Q: The target is SpoIIAA-like, a protein from Comamonadaceae, and the binder is a nanobody. Residues are numbered sequentially along each chain as shown, not by an antibody scheme.
Target sequence: MGFQVDINRFVDYMEVVVSGPSDIKSFVDLVHDIEEDSLSWADRKVLVDLRHVAGQLDATEQVFLGELVAQQLPHLEKVASVVPAEQITRNSEAAARTHGMQLRVFVSHDEAVSWLREGAAA
Starting nanobody: EVQLVESGGGLVQPGGSLRLSCAASGRTFSTKQMGWFRQAPGKGRELVASILSPKGSTYYPDSVEGRFTISRDNAKRMVYLQMNSLRAEDTAVYYCAAVVLNPSGSLTLYWGQGTQVTVSS

The predicted pose of the binder on its target:
Amino acid sequence: MGFQVDINRFVDYMEVVVSGPSDIKSFVDLVHDIEEDSLSWADRKVLVDLRHVAGQLDATEQVFLGELVAQQLPHLEKVASVVPAEQITRNSEAAARTHGMQLRVFVSHDEAVSWLREGAAA
Amino acid sequence: EVQLVESGGGLVQPGGSLRLSCAASGRTFSTKQMGWFRQAPGKGRELVASILSPKGSTYYPDSVEGRFTISRDNAKRMVYLQMNSLRAEDTAVYYCAAVVLNPSGSLTLYWGQGTQVTVSS
């Protein structure tokens, strides 16, 4: 039982919309799907919309995943995740940043998009 | 397929040391990340050490930092957890996990069956 994943291209970022039950295996699969797909993307900015994912990884699983993301997706400039407000944590941000990746977690889709566009050469 | 088998658990006194081993068997593969998790009765599973491949970067939570060391031997397909200065609160079943790169390019997460560590006076 894995994630359902929809990938939408916008002019200056890619959107990955995810639904299904949360578990570490499904997230590892998602990292691979993004890694494979993103090799052909023109933009290196990604919004991952997790608002329809049921449940949440525990804190140490989030660290494990954040490290994997930073290792497997070094070509991405910015990764923004959008989660329900009750699920917001900073574990994956901190883990990814330790390995040099700009990853941030938001509860607002609009704020996530605004952050992805910061510093863009219009 | 790939199987992970942990060994090296047992009974040890507080302040003692144990070395856990995780042997990979089955088809030839490469790994992107390995980790040790533990689960005490009635508690959630928690990561106690991880190591990235090929980068080699390691992570430890504060509860075990300075006491536990993860290492790997690629030629032997082994991952190790050296546990020093053990405490009663380290009592748990310890599981090895590996993110394996498949020939297709996909990633698969494998878990071992676990090995019991008991720290008791």
Every structure and every shift in affinity discussed here is a computer prediction, not a measurement. The first design carries L52→M in CDR2 and V99→D in CDR3. Is it likely to gain or lose affinity?

A: Likely to lose affinity, and by a large margin in the prediction. In the starting design, L52 packs against the target's E67, Q71 and H99, while V99 sits against V28, F64 and L68. With both mutations, the model no longer settles on a believable placement, so neither new side chain has contacts to read. A plausible reason is that D99 brings a negative charge to a greasy patch, but the pair can't be separated. The starting design remains the parent.

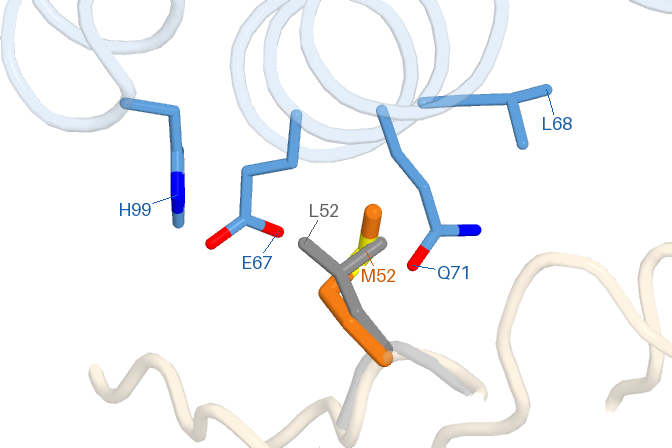
Close-up of L52→M laid onto the starting design's pose, with the old side chain gray, the new one orange, and the target's E67, L68, Q71 and H99 blue. Here and below, any dashes link polar atoms that lie close in one sampled model; some don't hold up in repeat predictions, and the text doesn't count them.

Q: Back to the starting design, then, with two CDR2 mutations, S50→K and Y59→W. True or false: they boost the binder's affinity.

A: False; predicted affinity goes down sharply. S50 is a small residue that packs on the target's F64 and hydrogen-bonds to E67, and Y59 lies against V63 and E67. The modelled complex loses its definition once both change. Lysine has the right charge for E67, so charge alone doesn't rescue this design. Perhaps the two larger side chains are too big for the space, though which one matters more is unknown. The parent is unchanged.

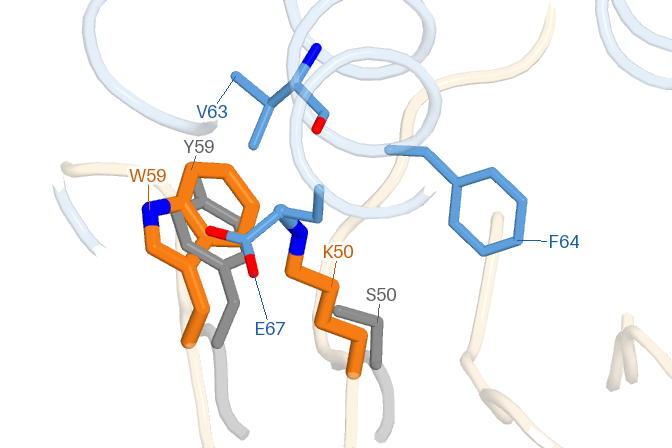
Close-up of S50→K and Y59→W near the target's V63, F64 and E67.

Q: The next design puts K32→R in CDR1 together with L52→I in CDR2. Which describes it better, a stronger binder than the parent or a weaker one?

A: A much weaker one, by prediction. In the parent, K32 hydrogen-bonds to the target's Q71 through its backbone and packs on Q72, and L52 covers E67, Q71 and H99. The variant has no dependable pose, so its contacts can't be compared. Arginine keeps lysine's positive charge and isoleucine keeps leucine's greasiness, so simple chemistry doesn't explain so large a drop. The starting design stays the parent.

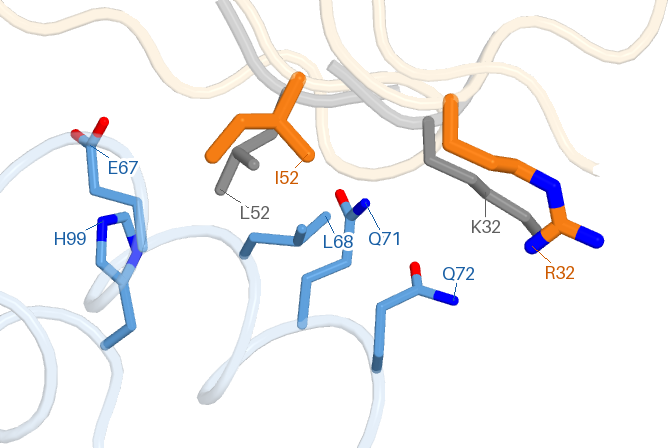
Close-up of K32→R and L52→I laid onto the starting design's pose, with the target's E67, L68, Q71, Q72 and H99.

Q: Now Y59→V in CDR2 with S106→Q in CDR3. Is binding to the target preserved?

A: No, the prediction has it greatly reduced. Y59 packs on the target's V63 and E67, and S106 packs on H32 at another part of the interface. With both replaced, the binder isn't placed with any confidence. Valine lacks tyrosine's broad aromatic ring, so lost coverage of V63 and E67 is one possible cause, but S106→Q may share the blame. The parent is still the starting design.

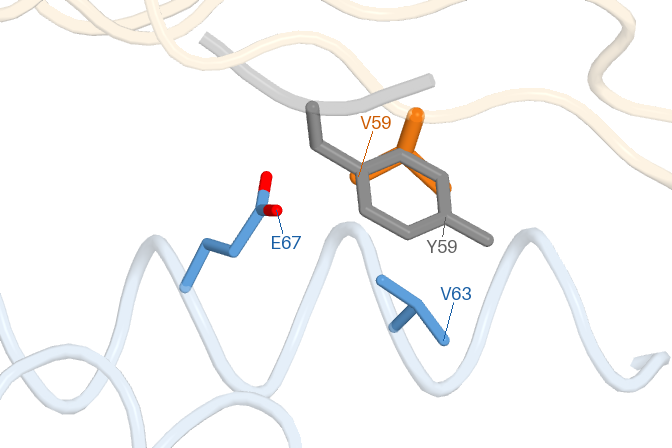
Close-up of Y59→V beside the target's V63 and E67.

Q: A single mutation this time: K32→T in CDR1. Summarise its consequence for binding.

A: Reduced binding is predicted, a plain loss but not a collapse. T32 keeps both of K32's listed contacts, the backbone hydrogen bond to the target's Q71 and the packing on Q72. The differences are next door: Q33 gives up its hydrogen bond to E67 and makes one to the backbone of L68, and Y59 no longer packs on E67. Threonine is shorter and uncharged, which may leave this edge less well supported. The mutation isn't kept.

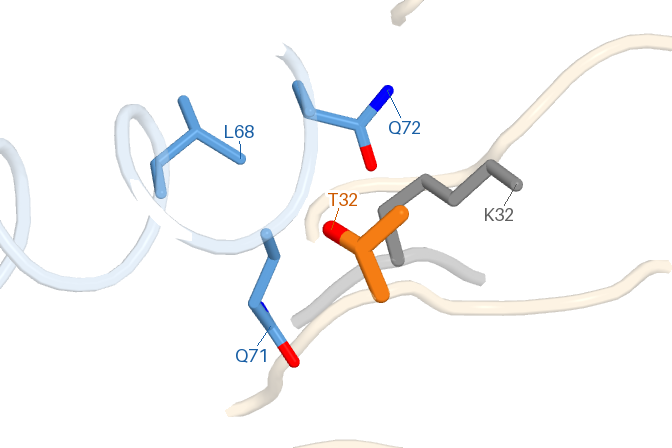
Close-up of K32→T with the target's L68, Q71 and Q72.

Q: Still on the starting design, M34→A in CDR1 comes with G105→S in CDR3. Does it look likely to gain or lose affinity?

A: Likely to gain affinity, a plain improvement in the prediction. The contacts don't say why. Residue 34 only grazes the target's F64 before and after, and residue 105 keeps its backbone hydrogen bond to H32. The neighbouring S106 even loses its packing on H32. Since the two mutations arrive together, neither can claim the gain. Both are carried forward, so the parent now has A34 and S105.

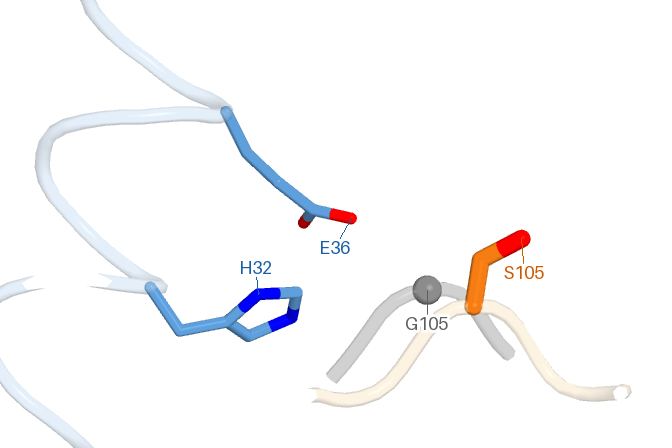
Close-up of G105→S with the target's H32 and E36.

Q: On that new parent, S106→R in CDR3. True or false: it boosts affinity.

A: True; predicted affinity goes up again, plainly. S106 has only a glancing contact with the target's H32. R106 forms salt bridges with D29 and D33, hydrogen-bonds to H32 and packs on it. The likely reason is charge: a long, positive side chain reaches two acidic residues that serine leaves unused. As the only mutation here, it earns the credit within the prediction. R106 joins the parent.

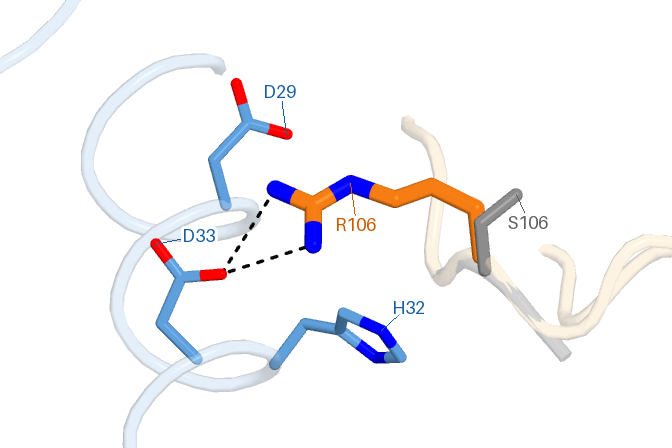
Close-up of S106→R reaching the target's D29, H32 and D33.

Q: Next, G35→H in CDR1 and L109→S in CDR3. Is this a stronger binder than the parent, or a weaker one?

A: A far weaker one, as modelled. G35 barely meets the target's F64, while L109 packs on I24 and K25. The variant yields no trustworthy arrangement. Serine is small and polar where leucine offers a greasy surface, and histidine is much bulkier than glycine, so either could plausibly do harm. The prediction doesn't separate them. The parent keeps G35 and L109.

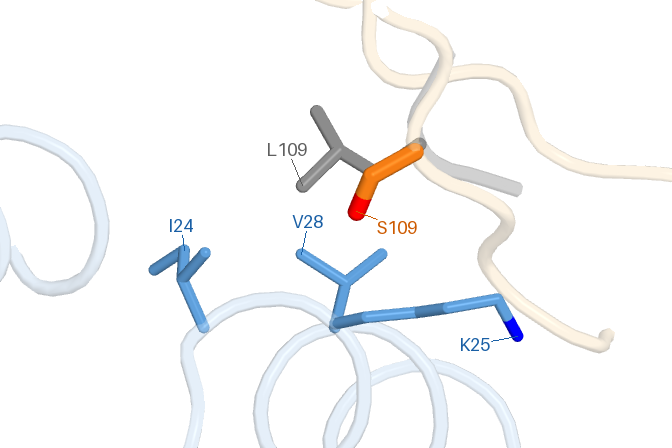
Close-up of L109→S laid onto the parent's pose, with the target's I24, K25 and V28.

Q: K32→R returns, now alone and on the improved parent. Is binding preserved?

A: Yes, essentially preserved in the prediction. R32 repeats K32's contacts, the backbone hydrogen bond to the target's Q71 and the packing on Q72. Elsewhere, K55 picks up a hydrogen bond to the backbone of H99, with no clear benefit. Both side chains are long and positive, which probably explains the tie. It also casts suspicion on L52→I in the earlier pair, although that design had a different parent. With nothing gained, K32 stays.

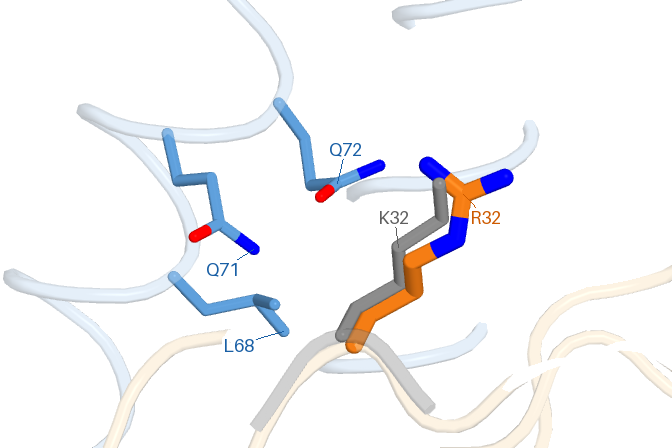
Close-up of K32→R with the target's L68, Q71 and Q72.

Q: Then K32→R again, this time with V99→T in CDR3. What is the consequence for binding?

A: Reduced binding, a plain loss by prediction. R32 again matches K32's contacts. At residue 99, valine packs on the target's V28, F64 and L68, but threonine keeps only L68. Because K32→R alone is neutral on this same parent, the loss points to V99→T. A more polar side chain probably suits this greasy pocket less well. The parent doesn't change.

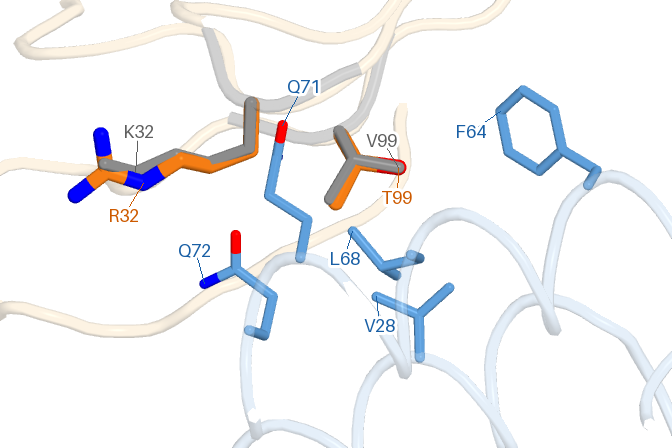
Close-up of K32→R and V99→T with the target's V28, F64, L68, Q71 and Q72.

Q: Two more on that parent: G35→T in CDR1 and S53→Y in CDR2. Likely to gain or lose affinity?

A: Likely to lose a great deal of affinity, according to the model. Y53 keeps the backbone hydrogen bond to the target's Q71, and T35 only grazes F64 and E67. The damage shows at Q33, which loses its hydrogen bonds to E67 and to the backbone of F64. K32 also moves its packing from Q72 to Q71. New contacts from S57 to H99 and from Y59 to T98 don't make up for this. Two larger side chains may be disturbing the neighbouring loops, but the cause can't be pinned to one. Neither is kept.

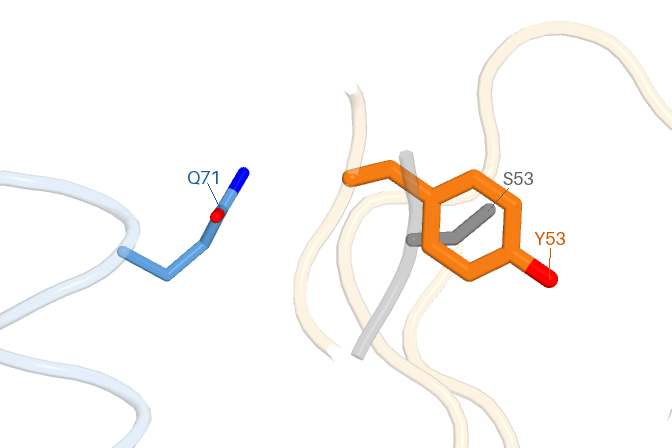
Close-up of S53→Y beside the target's Q71.

Q: G35→A in CDR1 with R106→P in CDR3. True or false: this design binds more tightly than the parent.

A: False; predicted affinity falls heavily. R106 holds salt bridges to the target's D29 and D33 and both hydrogen-bonds to and packs on H32. Proline has no charge with which to replace those salt bridges, and the model finds no convincing pose. That loss is a reasonable suspect, but G35→A changes too, so its share is unknown. R106 and G35 both remain in the parent.

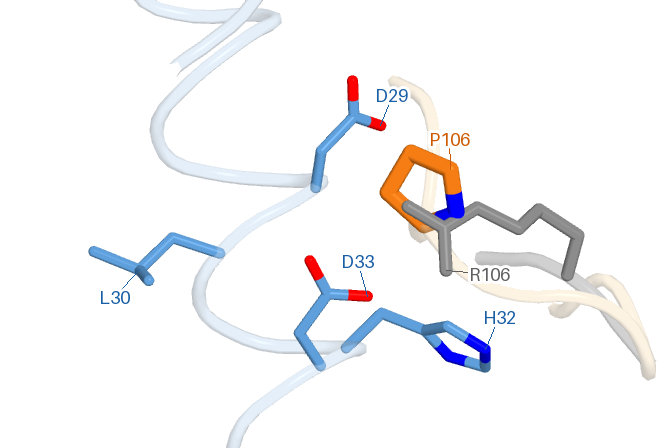
Close-up of R106→P laid onto the parent's pose, with the target's D29, L30, H32 and D33.

Q: Two CDR3 mutations now: L101→R, and S105→G, which restores the starting residue. Stronger than the parent, or weaker?

A: Stronger, with a plain predicted gain. L101 only brushes the target's H32, whereas R101 forms a salt bridge with E35. G105 gives up the backbone hydrogen bond to H32 and keeps just a light touch. The new pairing of opposite charges is the likeliest source of the gain, though the mutations aren't tested apart. Both carry forward, so the parent now has A34, R101, G105 and R106.

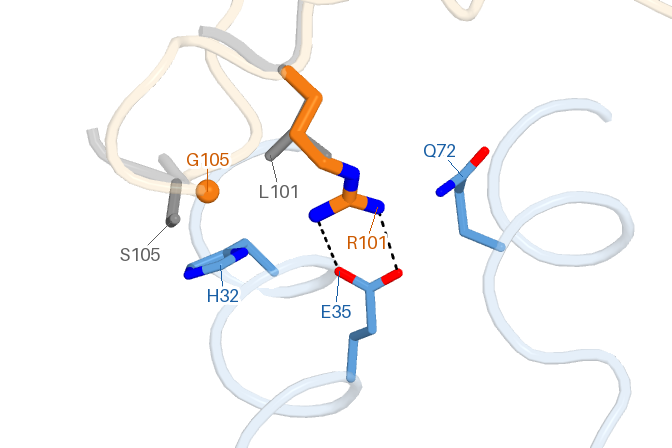
Close-up of L101→R and S105→G with the target's H32, E35 and Q72.

Q: On this parent, Q33→K in CDR1 and L52→D in CDR2. Is binding preserved?

A: Yes, about level with the parent in the prediction. K33 swaps Q33's hydrogen bonds for a salt bridge with the target's E67 and still packs on F64 and L68. D52 loses leucine's packing on E67, Q71 and H99, barely reaching Q71. Nearby, S50 drops its hydrogen bond to E67, while R45 pairs with D23 and E61. New charge pairing may be offsetting the lost packing. The parent keeps Q33 and L52.

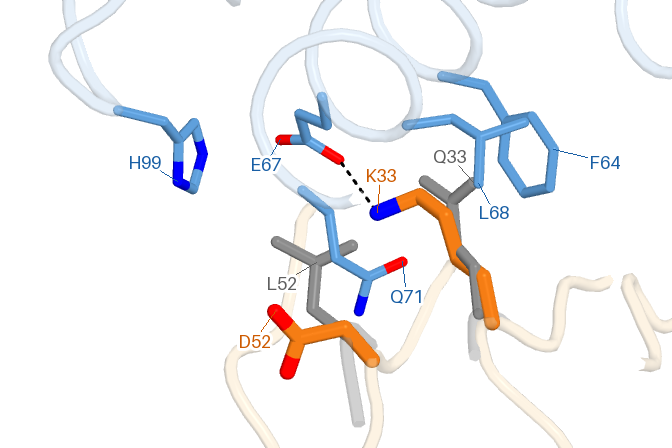
Close-up of Q33→K and L52→D with the target's F64, E67, L68, Q71 and H99.

Q: Last, P54→S in CDR2, alone. Summarise the consequence for binding.

A: Unaltered binding is the prediction, despite a busier contact list. P54 hardly meets the target's Q71, while S54 hydrogen-bonds to it through both backbone and side chain and packs on it. Why that brings no gain isn't clear from the contacts. The parent keeps P54.

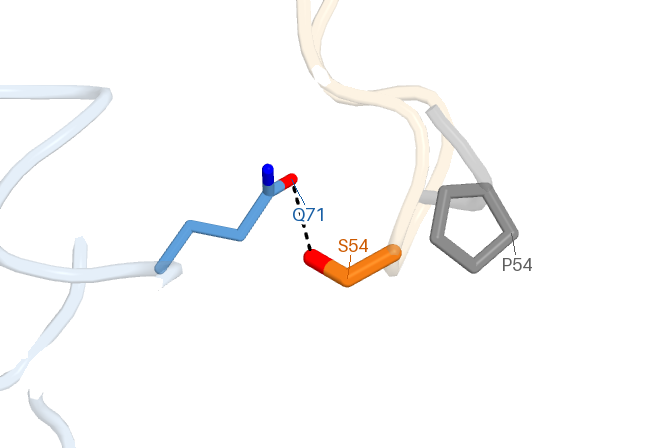
Close-up of P54→S beside the target's Q71.

Q: Which design finishes as the best?

A: The one that introduces R101 and restores G105. Relative to the start, it carries M34→A, L101→R and S106→R, and its predicted affinity is far better.
Best design: EVQLVESGGGLVQPGGSLRLSCAASGRTFSTKQAGWFRQAPGKGRELVASILSPKGSTYYPDSVEGRFTISRDNAKRMVYLQMNSLRAEDTAVYYCAAVVRNPSGRLTLYWGQGTQVTVSS

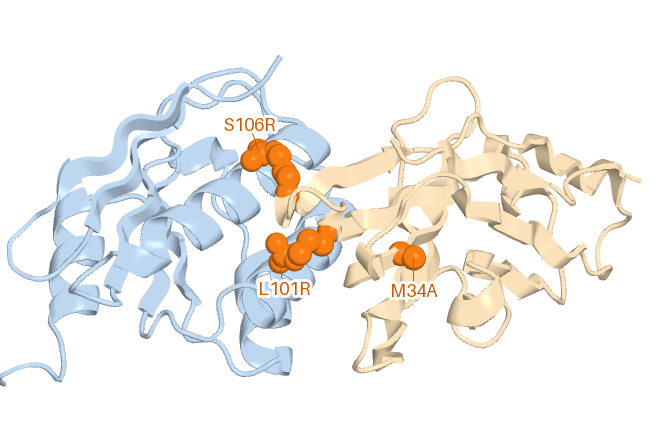
The whole final complex, with the target pale blue, the binder pale orange and the side chains that differ from the start shown as orange spheres.

Q: So what does this target want from a binder?

A: The predictions favor positive charge in CDR3, facing the target's acidic residues. Arginine at 106 suits D29 and D33, and is the clearest gain because it is tested alone. Arginine at 101 suits E35, though it arrives with another mutation.

They also favor a greasy centre. V99 belongs against V28, F64 and L68, where threonine appears to cost affinity and aspartate appears only in a failed pair. L109 covers I24, K25 and V28, and its one polar replacement also fails in a pair.

Around E67 and Q71, small S50, aromatic Y59 and greasy L52 work together with Q33. Changes to S50 and Y59 fail, but always in company. L52 is less strict, since aspartate there holds level when lysine replaces Q33. Position 32 favors a long, positive side chain: arginine equals lysine, and threonine is worse.

Be wary of replacing G35, since all three attempts sit in pairs that fail badly, though none isolates it. And don't count contacts as affinity: P54→S adds several and gains nothing.